# Designing a nanobody against a bacterial DUF433 domain-containing protein

Target sequence: MNDWSSCPAVERDPEKVSGAWVFRGTRVPVSALFENLEDGAQLSDFVNWFPGVTLQQARAVLEHAAHTLEAA

Starting nanobody (VHH): QVQLQESGGGLVQAGGSLRLSCTASGRISSSYAMGWFRQAPGKDREFVAAIPWASDKTDNAGSVKGRFTISRDNAKNTVYLQMNSLKPEDTAVYYCAAGRIARGLSGGNVDYWGQGTQVTVSS

Computed backbone of the complex, before any changes:
Amino acid sequence: MNDWSSCPAVERDPEKVSGAWVFRGTRVPVSALFENLEDGAQLSDFVNWFPGVTLQQARAVLEHAAHTLEAA
Amino acid sequence: QVQLQESGGGLVQAGGSLRLSCTASGRISSSYAMGWFRQAPGKDREFVAAIPWASDKTDNAGSVKGRFTISRDNAKNTVYLQMNSLKPEDTAVYYCAAGRIARGLSGGNVDYWGQGTQVTVSS
Repeated sequence: MNDWSSCPAVERDPEKVSGAWVFRGTRVPVSALFENLEDGAQLSDFVNWFPGVTLQQARAVLEHAAHTLEAA
Repeated sequence: QVQLQESGGGLVQAGGSLRLSCTASGRISSSYAMGWFRQAPGKDREFVAAIPWASDKTDNAGSVKGRFTISRDNAKNTVYLQMNSLKPEDTAVYYCAAGRIARGLSGGNVDYWGQGTQVTVSS
């Protein structure tokens, strides 16, 4: 159960990317982080390619995802 | 499978402008960029410009900086190349390309190529 509503680094808005979860203050989907990492990117590369996303936000998303997998 | 279809090529006078379009079939991942390469007769295919599908941070080759502008319309699944101040040296087959940003699209690591469209710049 991955509840992004408790992650402070993200938001959703029906007018942004059809209501997908995005990094707060941007139109960059949270899924883009995971897809780029799967393709071999480092976090520093990701934030360079997607201006507006901070390293702190990217780390917060990863931490949130990891914690939702704990103690299922 | 993603198929790329270019349009907008043709013959144009030096100093003129031309706008290329490339429409993708199917979903383009947010980890992808789309862009353009070109190949003049007897030369290697070279990078022209690219834009990430989920970011506005564009990349342009030095030889076209200030003259060509890449843009995208995600709703139409389309990328555009606005070519201004065209020179005879811009004559080439222009190829639409799509590939993963992390794998180095601008360096030629391309997952999908279009068929190419001829641009001829006459003096």

The target site has two sides: an acidic helical stretch carrying Glu35, Glu38 and Asp39, and a hydrophobic patch formed by Trp49, Phe50 and Pro51. Of the starting nanobody's three binding loops, CDR1 meets the acidic side, CDR2 meets the hydrophobic patch, and CDR3 spans both.

All structures here are modeled, and every binding outcome is a prediction drawn from those models rather than a measurement. Numbering is sequential along each chain, not by an antibody scheme. Mutations are always in the nanobody, and each variant is compared with the baseline, the best design so far. Its mutations are kept only if it becomes the new baseline.

## M34L/A54G

What happens when leucine replaces Met34 in CDR1 and glycine replaces Ala54 in CDR2?

Prediction: Binding is expected to stay about the same. Met34 has no stable target contact, while Ala54 rests against target Phe50. Its methyl group may matter little here, though the variant's placement is too uncertain to tell.

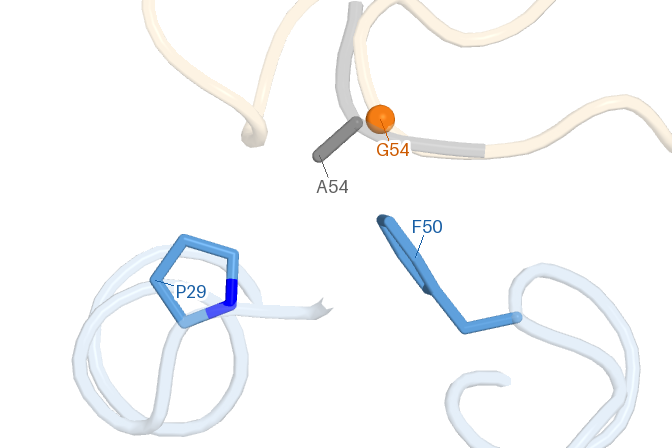
A54G near target Pro29 and Phe50, with the old side chain in gray, the new in orange and target residues in blue. Here and below, any dashes link polar atoms that lie close in one sampled model; the description keeps to bonds found in a majority of the models.

## S29L/S55T/R100H

How does one mutation in each loop affect binding?

Prediction: The trio is predicted to impair binding. In the baseline, Ser29 hydrogen-bonds to target Glu35, Ser55 bonds to the backbone of target Trp49, and Arg100 lies against target Asp39. No reliable pose emerges, but leucine cannot make serine's side-chain bond, and histidine gives up most of arginine's positive charge.

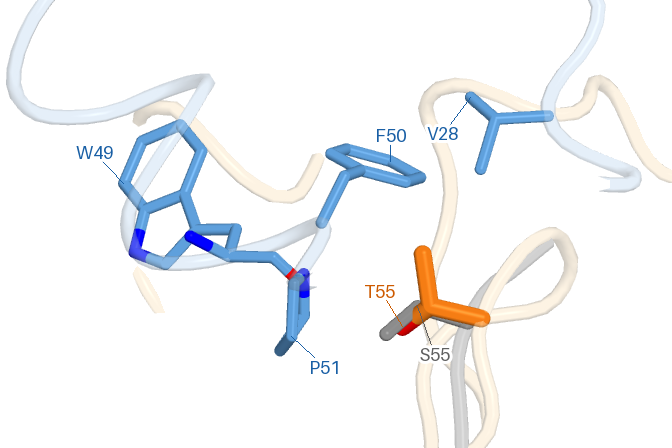
S55T overlaid on the baseline pose, near target Trp49, Phe50 and Pro51.

## S30R/A102S

What if CDR1 gains an arginine and CDR3 a serine?

Prediction: This variant is predicted to impair binding. Ser30 touches target Ala32 and hydrogen-bonds to Glu35, while Ala102 nestles among target Asp39, Ala41 and Trp49. Arginine may be too bulky or serine too polar, though the variant cannot be placed with confidence.

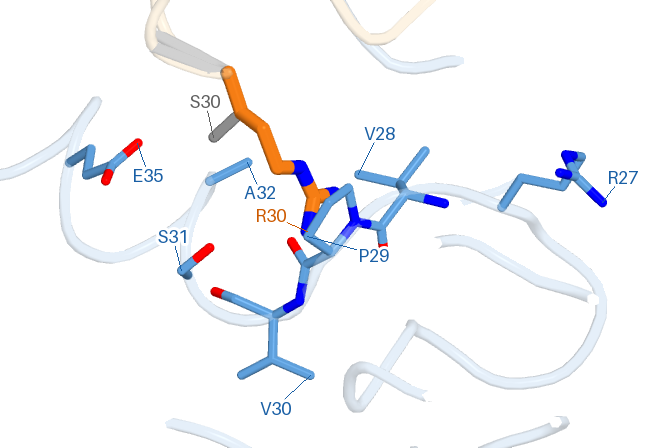
S30R overlaid on the baseline pose, near target Pro29, Ala32 and Glu35.

## S31N/K57Y/S106R

What do asparagine in CDR1, tyrosine in CDR2 and arginine in CDR3 do together?

Prediction: They are predicted to improve binding, and the variant becomes the baseline. Asn31 keeps serine's hydrogen bond to target Asp39. Tyr57 gives up lysine's bonds to target Asn48 but stays against Trp49 and Pro51, whose rings plausibly suit an aromatic neighbor. Arg106 finds no lasting partner, although its charge may complement the acidic site. No single mutation can take the credit.

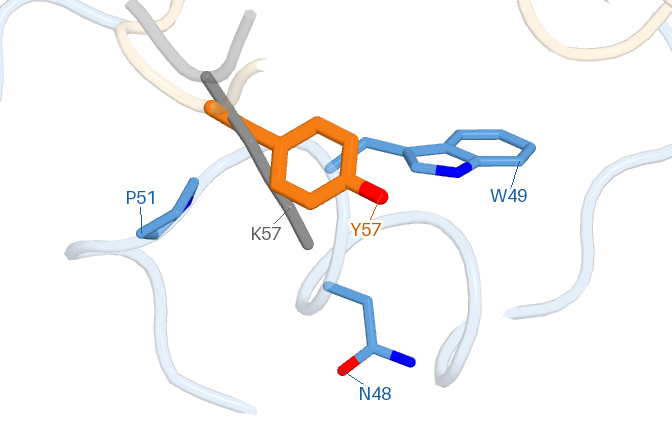
K57Y beside target Asn48, Trp49 and Pro51.

## A102E/R103M

What follows when CDR3 gains a glutamate and trades an arginine for methionine?

Prediction: The pair is predicted to impair binding severely. Methionine cannot keep Arg103's salt bridge to target Asp39, and Glu102 puts an acid where alanine touches that same aspartate. Charge repulsion is a reasonable inference, although there is no dependable pose to confirm it.

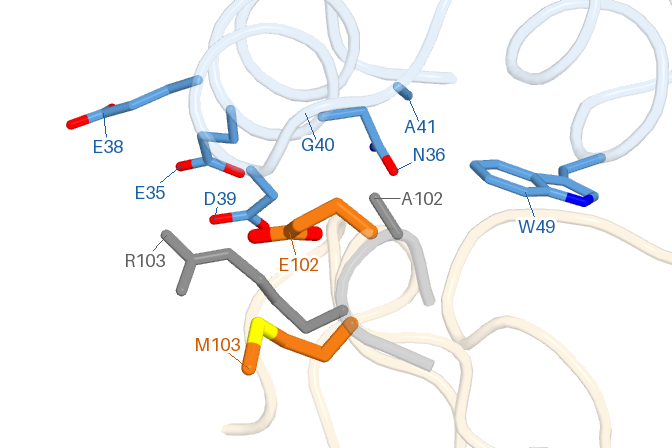
A102E/R103M overlaid on the baseline pose, near target Asp39, Ala41 and Trp49.

## S30G/P52V

How does the design fare with glycine in CDR1 and valine in place of a CDR2 proline?

Prediction: These mutations are predicted to improve binding, and both join the baseline. Ser30's hydrogen bond to target Glu35 gives way to bonds from the Gly30 backbone to Glu35 and Asn36. Where Pro52 only grazes target Trp49, Val52 settles against Phe50. Added backbone freedom and hydrophobic packing may both contribute.

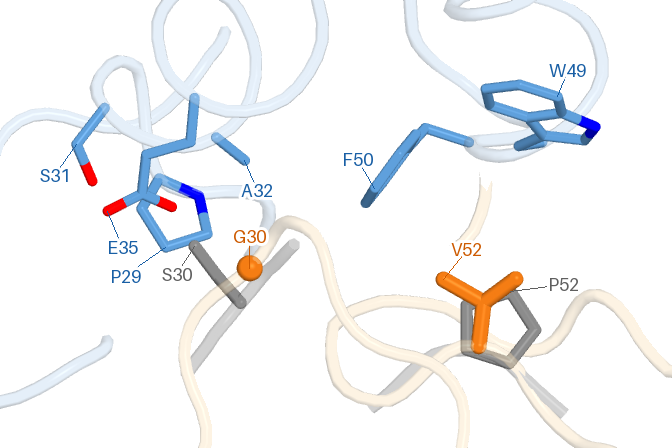
S30G/P52V with target Ala32, Glu35, Trp49 and Phe50.

## S55T/I101V/L105F

What if threonine in CDR2 accompanies two hydrophobic swaps in CDR3?

Prediction: The combination is predicted to impair binding greatly. In the baseline, Ser55 and Ile101 both meet target Trp49 and Phe50, while Leu105 has no regular partner. Threonine's extra methyl might crowd the hydrogen bond that serine makes, but the variant yields no trustworthy pose.

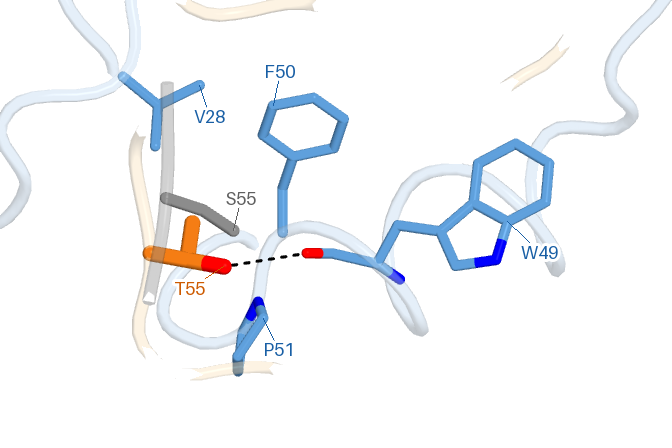
S55T near target Val28, Trp49, Phe50 and Pro51.

## N31S/M34L/V52P

What happens when positions 31 and 52 revert to their starting residues, alongside leucine at 34?

Prediction: This is predicted to impair binding sharply. Ser31 bonds to target Glu35 but lacks asparagine's contacts with Asn36 and Asp39, and the nanobody's Gly30 loses its backbone bonds. Pro52 still touches target Phe50 and Leu34 stays out of the interface, so the contacts point tentatively to CDR1.

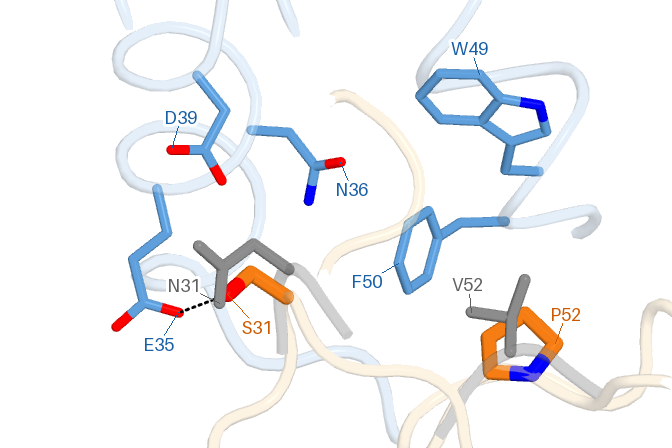
N31S/V52P with target Glu35, Asn36, Asp39 and Phe50.

## N31K/A102W/R103G

How does lysine in CDR1 combine with tryptophan and glycine in CDR3?

Prediction: Together they are predicted to impair binding. Lys31 turns a hydrogen bond to target Asp39 into a salt bridge, and Trp102 reaches beyond alanine's contacts to target Gly40 and Asp45. Gly103 loses only a glancing contact. These contacts do not explain the outcome, a reminder that touching more surface need not help.

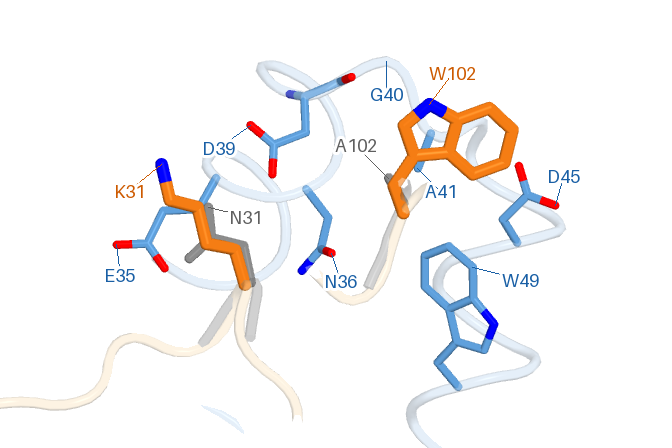
A102W/N31K with target Glu35, Asp39, Asp45 and Trp49.

## I101V/G104F/L105F

What comes of placing a valine and two phenylalanines in CDR3?

Prediction: The variant is predicted to improve binding and becomes the baseline. Val101 keeps isoleucine's contacts with target Trp49 and Phe50, and Phe105 newly meets Trp49, while Phe104 finds no stable partner. In CDR1, Asn31 takes over from Gly30 in hydrogen-bonding to target Glu35 and Asn36.

Extra aromatic packing may explain the gain. I101V and L105F also appear in S55T/I101V/L105F, so the opposite outcomes suggest that Thr55 hurts, Phe104 helps indirectly, or both.

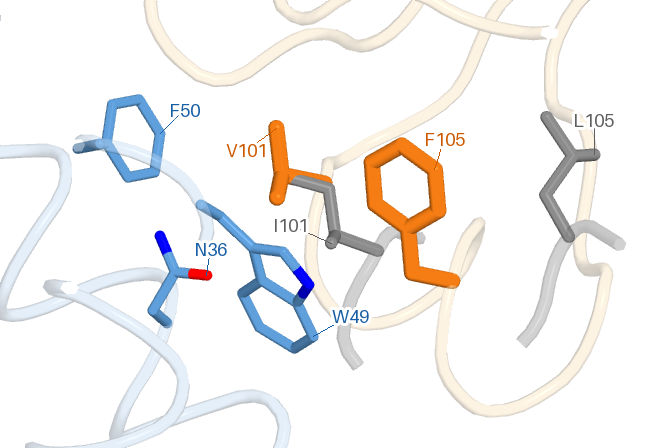
I101V/L105F with target Asn36, Trp49 and Phe50.

## S55A/F105Y

What if CDR2 loses a hydroxyl group and CDR3 gains one?

Prediction: The exchange is predicted to impair binding. Ala55 still touches target Phe50 but cannot make serine's bond to the Trp49 backbone. Tyr105 lies against target Trp49 as phenylalanine does, which makes the missing hydrogen bond the likelier cause.

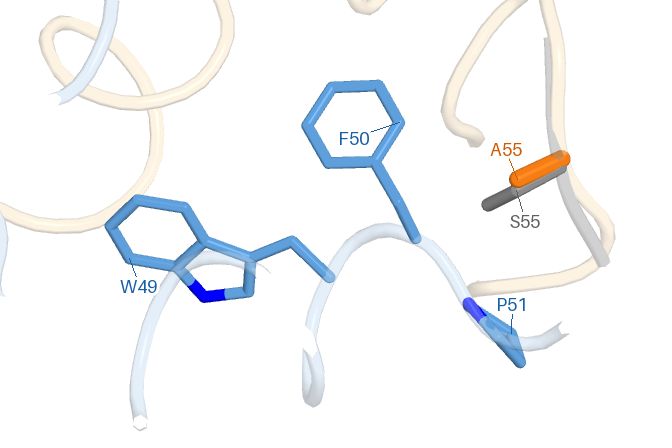
S55A beside target Trp49, Phe50 and Pro51.

## A54S/R100K/R103Y

What happens when two CDR3 arginines become lysine and tyrosine, with serine added in CDR2?

Prediction: These changes are predicted to impair binding. In this baseline, Arg100 forms salt bridges with target Glu38 and Asp39, whereas lysine reaches only Asp39. Tyr103 replaces another salt bridge to that aspartate with a hydrogen bond. Ser54 keeps alanine's contact with target Val28, so reduced charge pairing is a plausible cause.

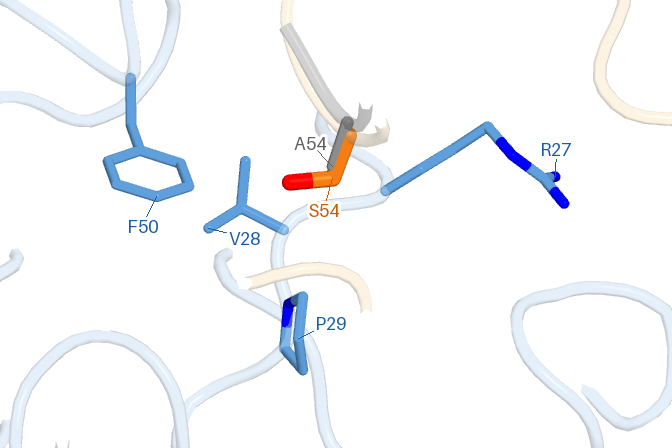
A54S near target Val28, Pro29 and Phe50.

## V52I/S55M/A102I

How do larger hydrophobic side chains fare at two CDR2 positions and one in CDR3?

Prediction: They are predicted to impair binding heavily. Val52 and Ser55 sit against target Phe50, and Ala102 against target Asn36 and Trp49. The variant has no credible pose, but these spots may lack room, and methionine has no hydroxyl to make serine's hydrogen bond.

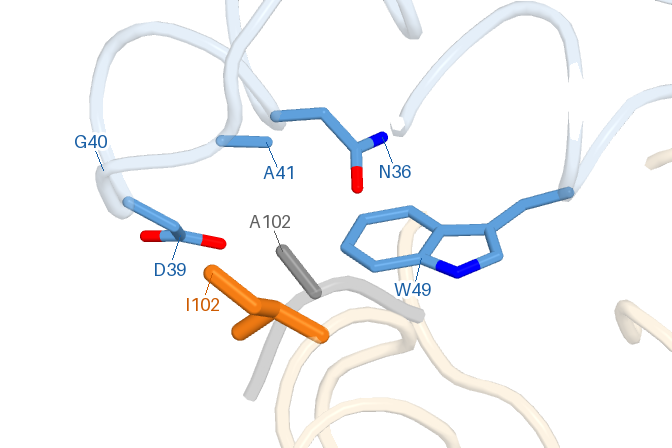
A102I near target Asn36, Asp39 and Trp49.

## A54I/V101F/R103Y

What about isoleucine in CDR2 with two aromatic residues in CDR3?

Prediction: This set is predicted to impair binding severely. Ala54 already touches target Val28, and Val101 touches target Trp49 and Phe50, so larger groups may clash. Tyrosine also cannot keep Arg103's salt bridge to target Asp39. With the pose unresolved, these remain inferences.

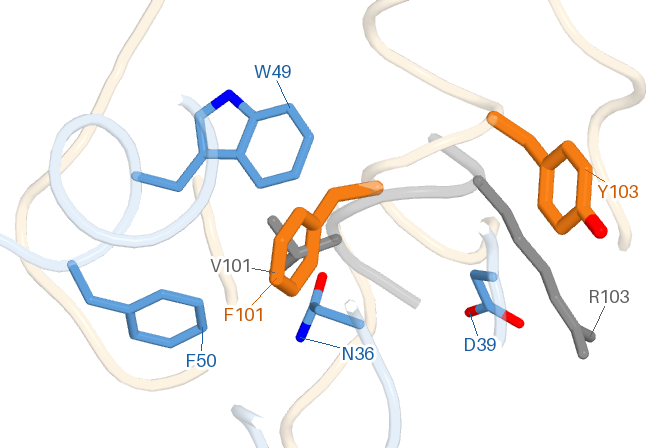
V101F/R103Y with target Asp39, Trp49 and Phe50.

## N31D/Y57F

What follows when a CDR1 amide becomes an acid and a CDR2 tyrosine becomes phenylalanine?

Prediction: The pair is predicted to impair binding greatly. Asp31 loses asparagine's hydrogen bonds to target Glu35 and Asn36 and brings a negative charge close to that glutamate. Phe57 keeps tyrosine's contacts with target Asn48 and Trp49 but not Pro51. Repulsion and lost hydrogen bonds probably dominate, though neither mutation is tested alone.

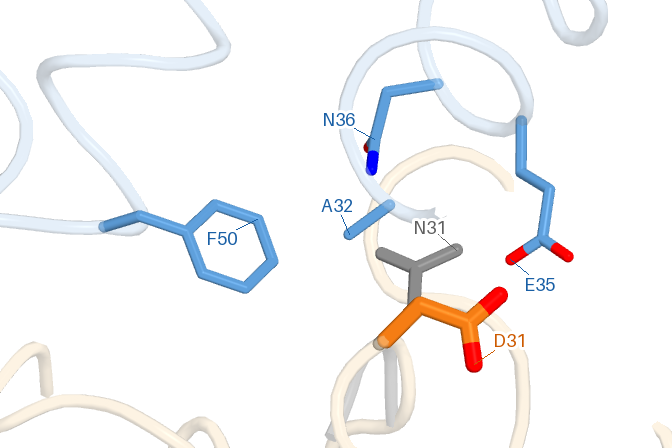
N31D beside target Ala32, Glu35 and Asn36.

## S55W/Y57L/R106T

How does the design respond to tryptophan and leucine in CDR2 and threonine in CDR3?

Prediction: The variant is predicted to impair binding sharply. Trp55 spreads over target Thr26, Val28, Phe50 and Pro51 but forfeits the bond to the Trp49 backbone. Leu57 loses touch with target Asn48, and Thr106 lacks the bond arginine now makes to the backbone of target Gly40. Broader packing apparently cannot repay these losses.

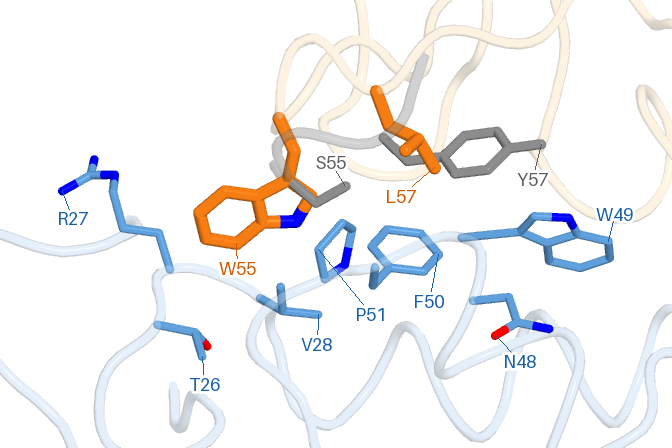
S55W/Y57L with target Thr26, Val28, Asn48, Trp49 and Phe50.

## G30V/S55W/Y57I

What if Trp55 comes with isoleucine at 57 and valine in CDR1?

Prediction: This too is predicted to impair binding by a wide margin. Val30 rests on target Pro29, which glycine only brushes. Trp55 again lacks serine's hydrogen bond, and Ile57 no longer reaches target Asn48. The repeated pattern suggests that the Ser55 and Tyr57 pairing suits this patch.

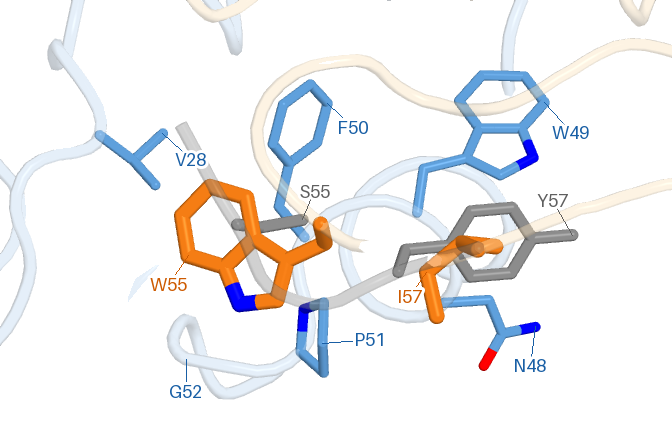
S55W/Y57I with target Val28, Asn48, Trp49 and Pro51.

## D56G/R100P/F105Y

What do glycine in CDR2 and proline and tyrosine in CDR3 bring?

Prediction: They are predicted to impair binding heavily. Pro100 merely skims target Asp39, losing arginine's salt bridges to it and Glu38, and may also constrain the loop. Gly56 loses only a faint contact with target Pro51, and Tyr105 stays on target Trp49, leaving position 100 the main suspect.

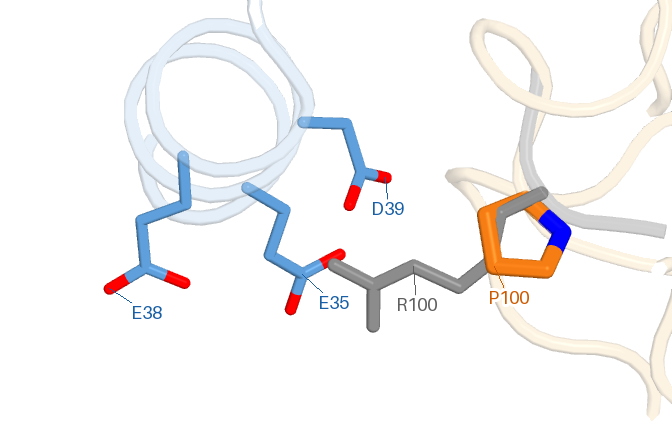
R100P near target Glu35, Glu38 and Asp39.

## G30I/D56Q/R100V

What happens with isoleucine in CDR1, glutamine in CDR2 and valine in CDR3?

Prediction: The combination is predicted to impair binding severely. Ile30 reaches target Val17, while Gln56 has no lasting contact. Val100 touches target Asn36 but cannot form salt bridges, and the nanobody's Asn31 loses its bond to that same residue. Removing the positive charge at 100 again seems costly.

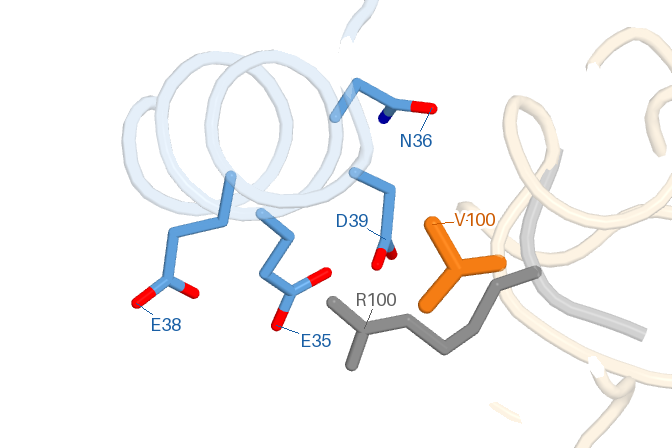
R100V near target Glu35, Asn36, Glu38 and Asp39.

## The final design

The best design is the I101V/G104F/L105F variant, which in full carries S30G/S31N/P52V/K57Y/I101V/G104F/L105F/S106R. Together these mutations are predicted to improve binding greatly over the start, and the interface is modeled with confidence.

Final sequence: QVQLQESGGGLVQAGGSLRLSCTASGRISGNYAMGWFRQAPGKDREFVAAIVWASDYTDNAGSVKGRFTISRDNAKNTVYLQMNSLKPEDTAVYYCAAGRVARFFRGGNVDYWGQGTQVTVSS

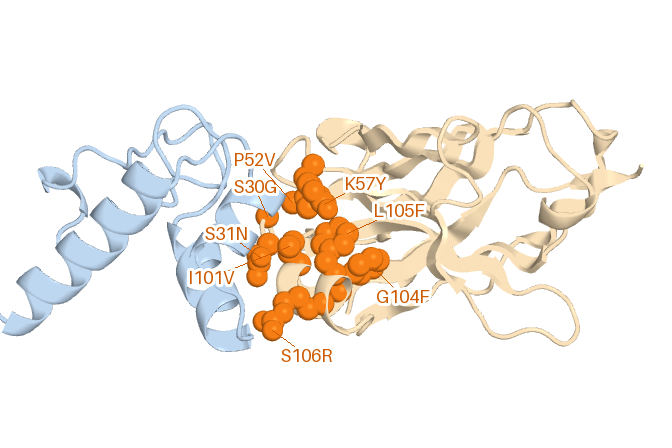
The final complex, with the target in pale blue, the nanobody in pale orange and side chains that differ from the start as orange spheres.

## What this target wants from a binder

On the acidic side, the predictions favor positive charge and neutral hydrogen bonding. Arg100 pairs with target Glu38 and Asp39, Arg103 pairs with target Asp39, and Asn31 bonds to target Glu35 and Asn36.

Around target Trp49 and Phe50, they favor compact valines at nanobody positions 52 and 101 and aromatic rings at 57 and 105. Ser55 supplies a small hydroxyl-bearing side chain for the target backbone, and every variant replacing it fares worse. Arg106 touches target Trp49 and bonds to the Gly40 backbone, while small residues appear to suit nanobody positions 30, 54 and 102.

Because the mutations come in groups, these preferences are inferences. The predictions argue against acids at nanobody positions 31 and 102, bulk at 54, 55 and 102, and trading salt bridges or hydrogen bonds for broader contact.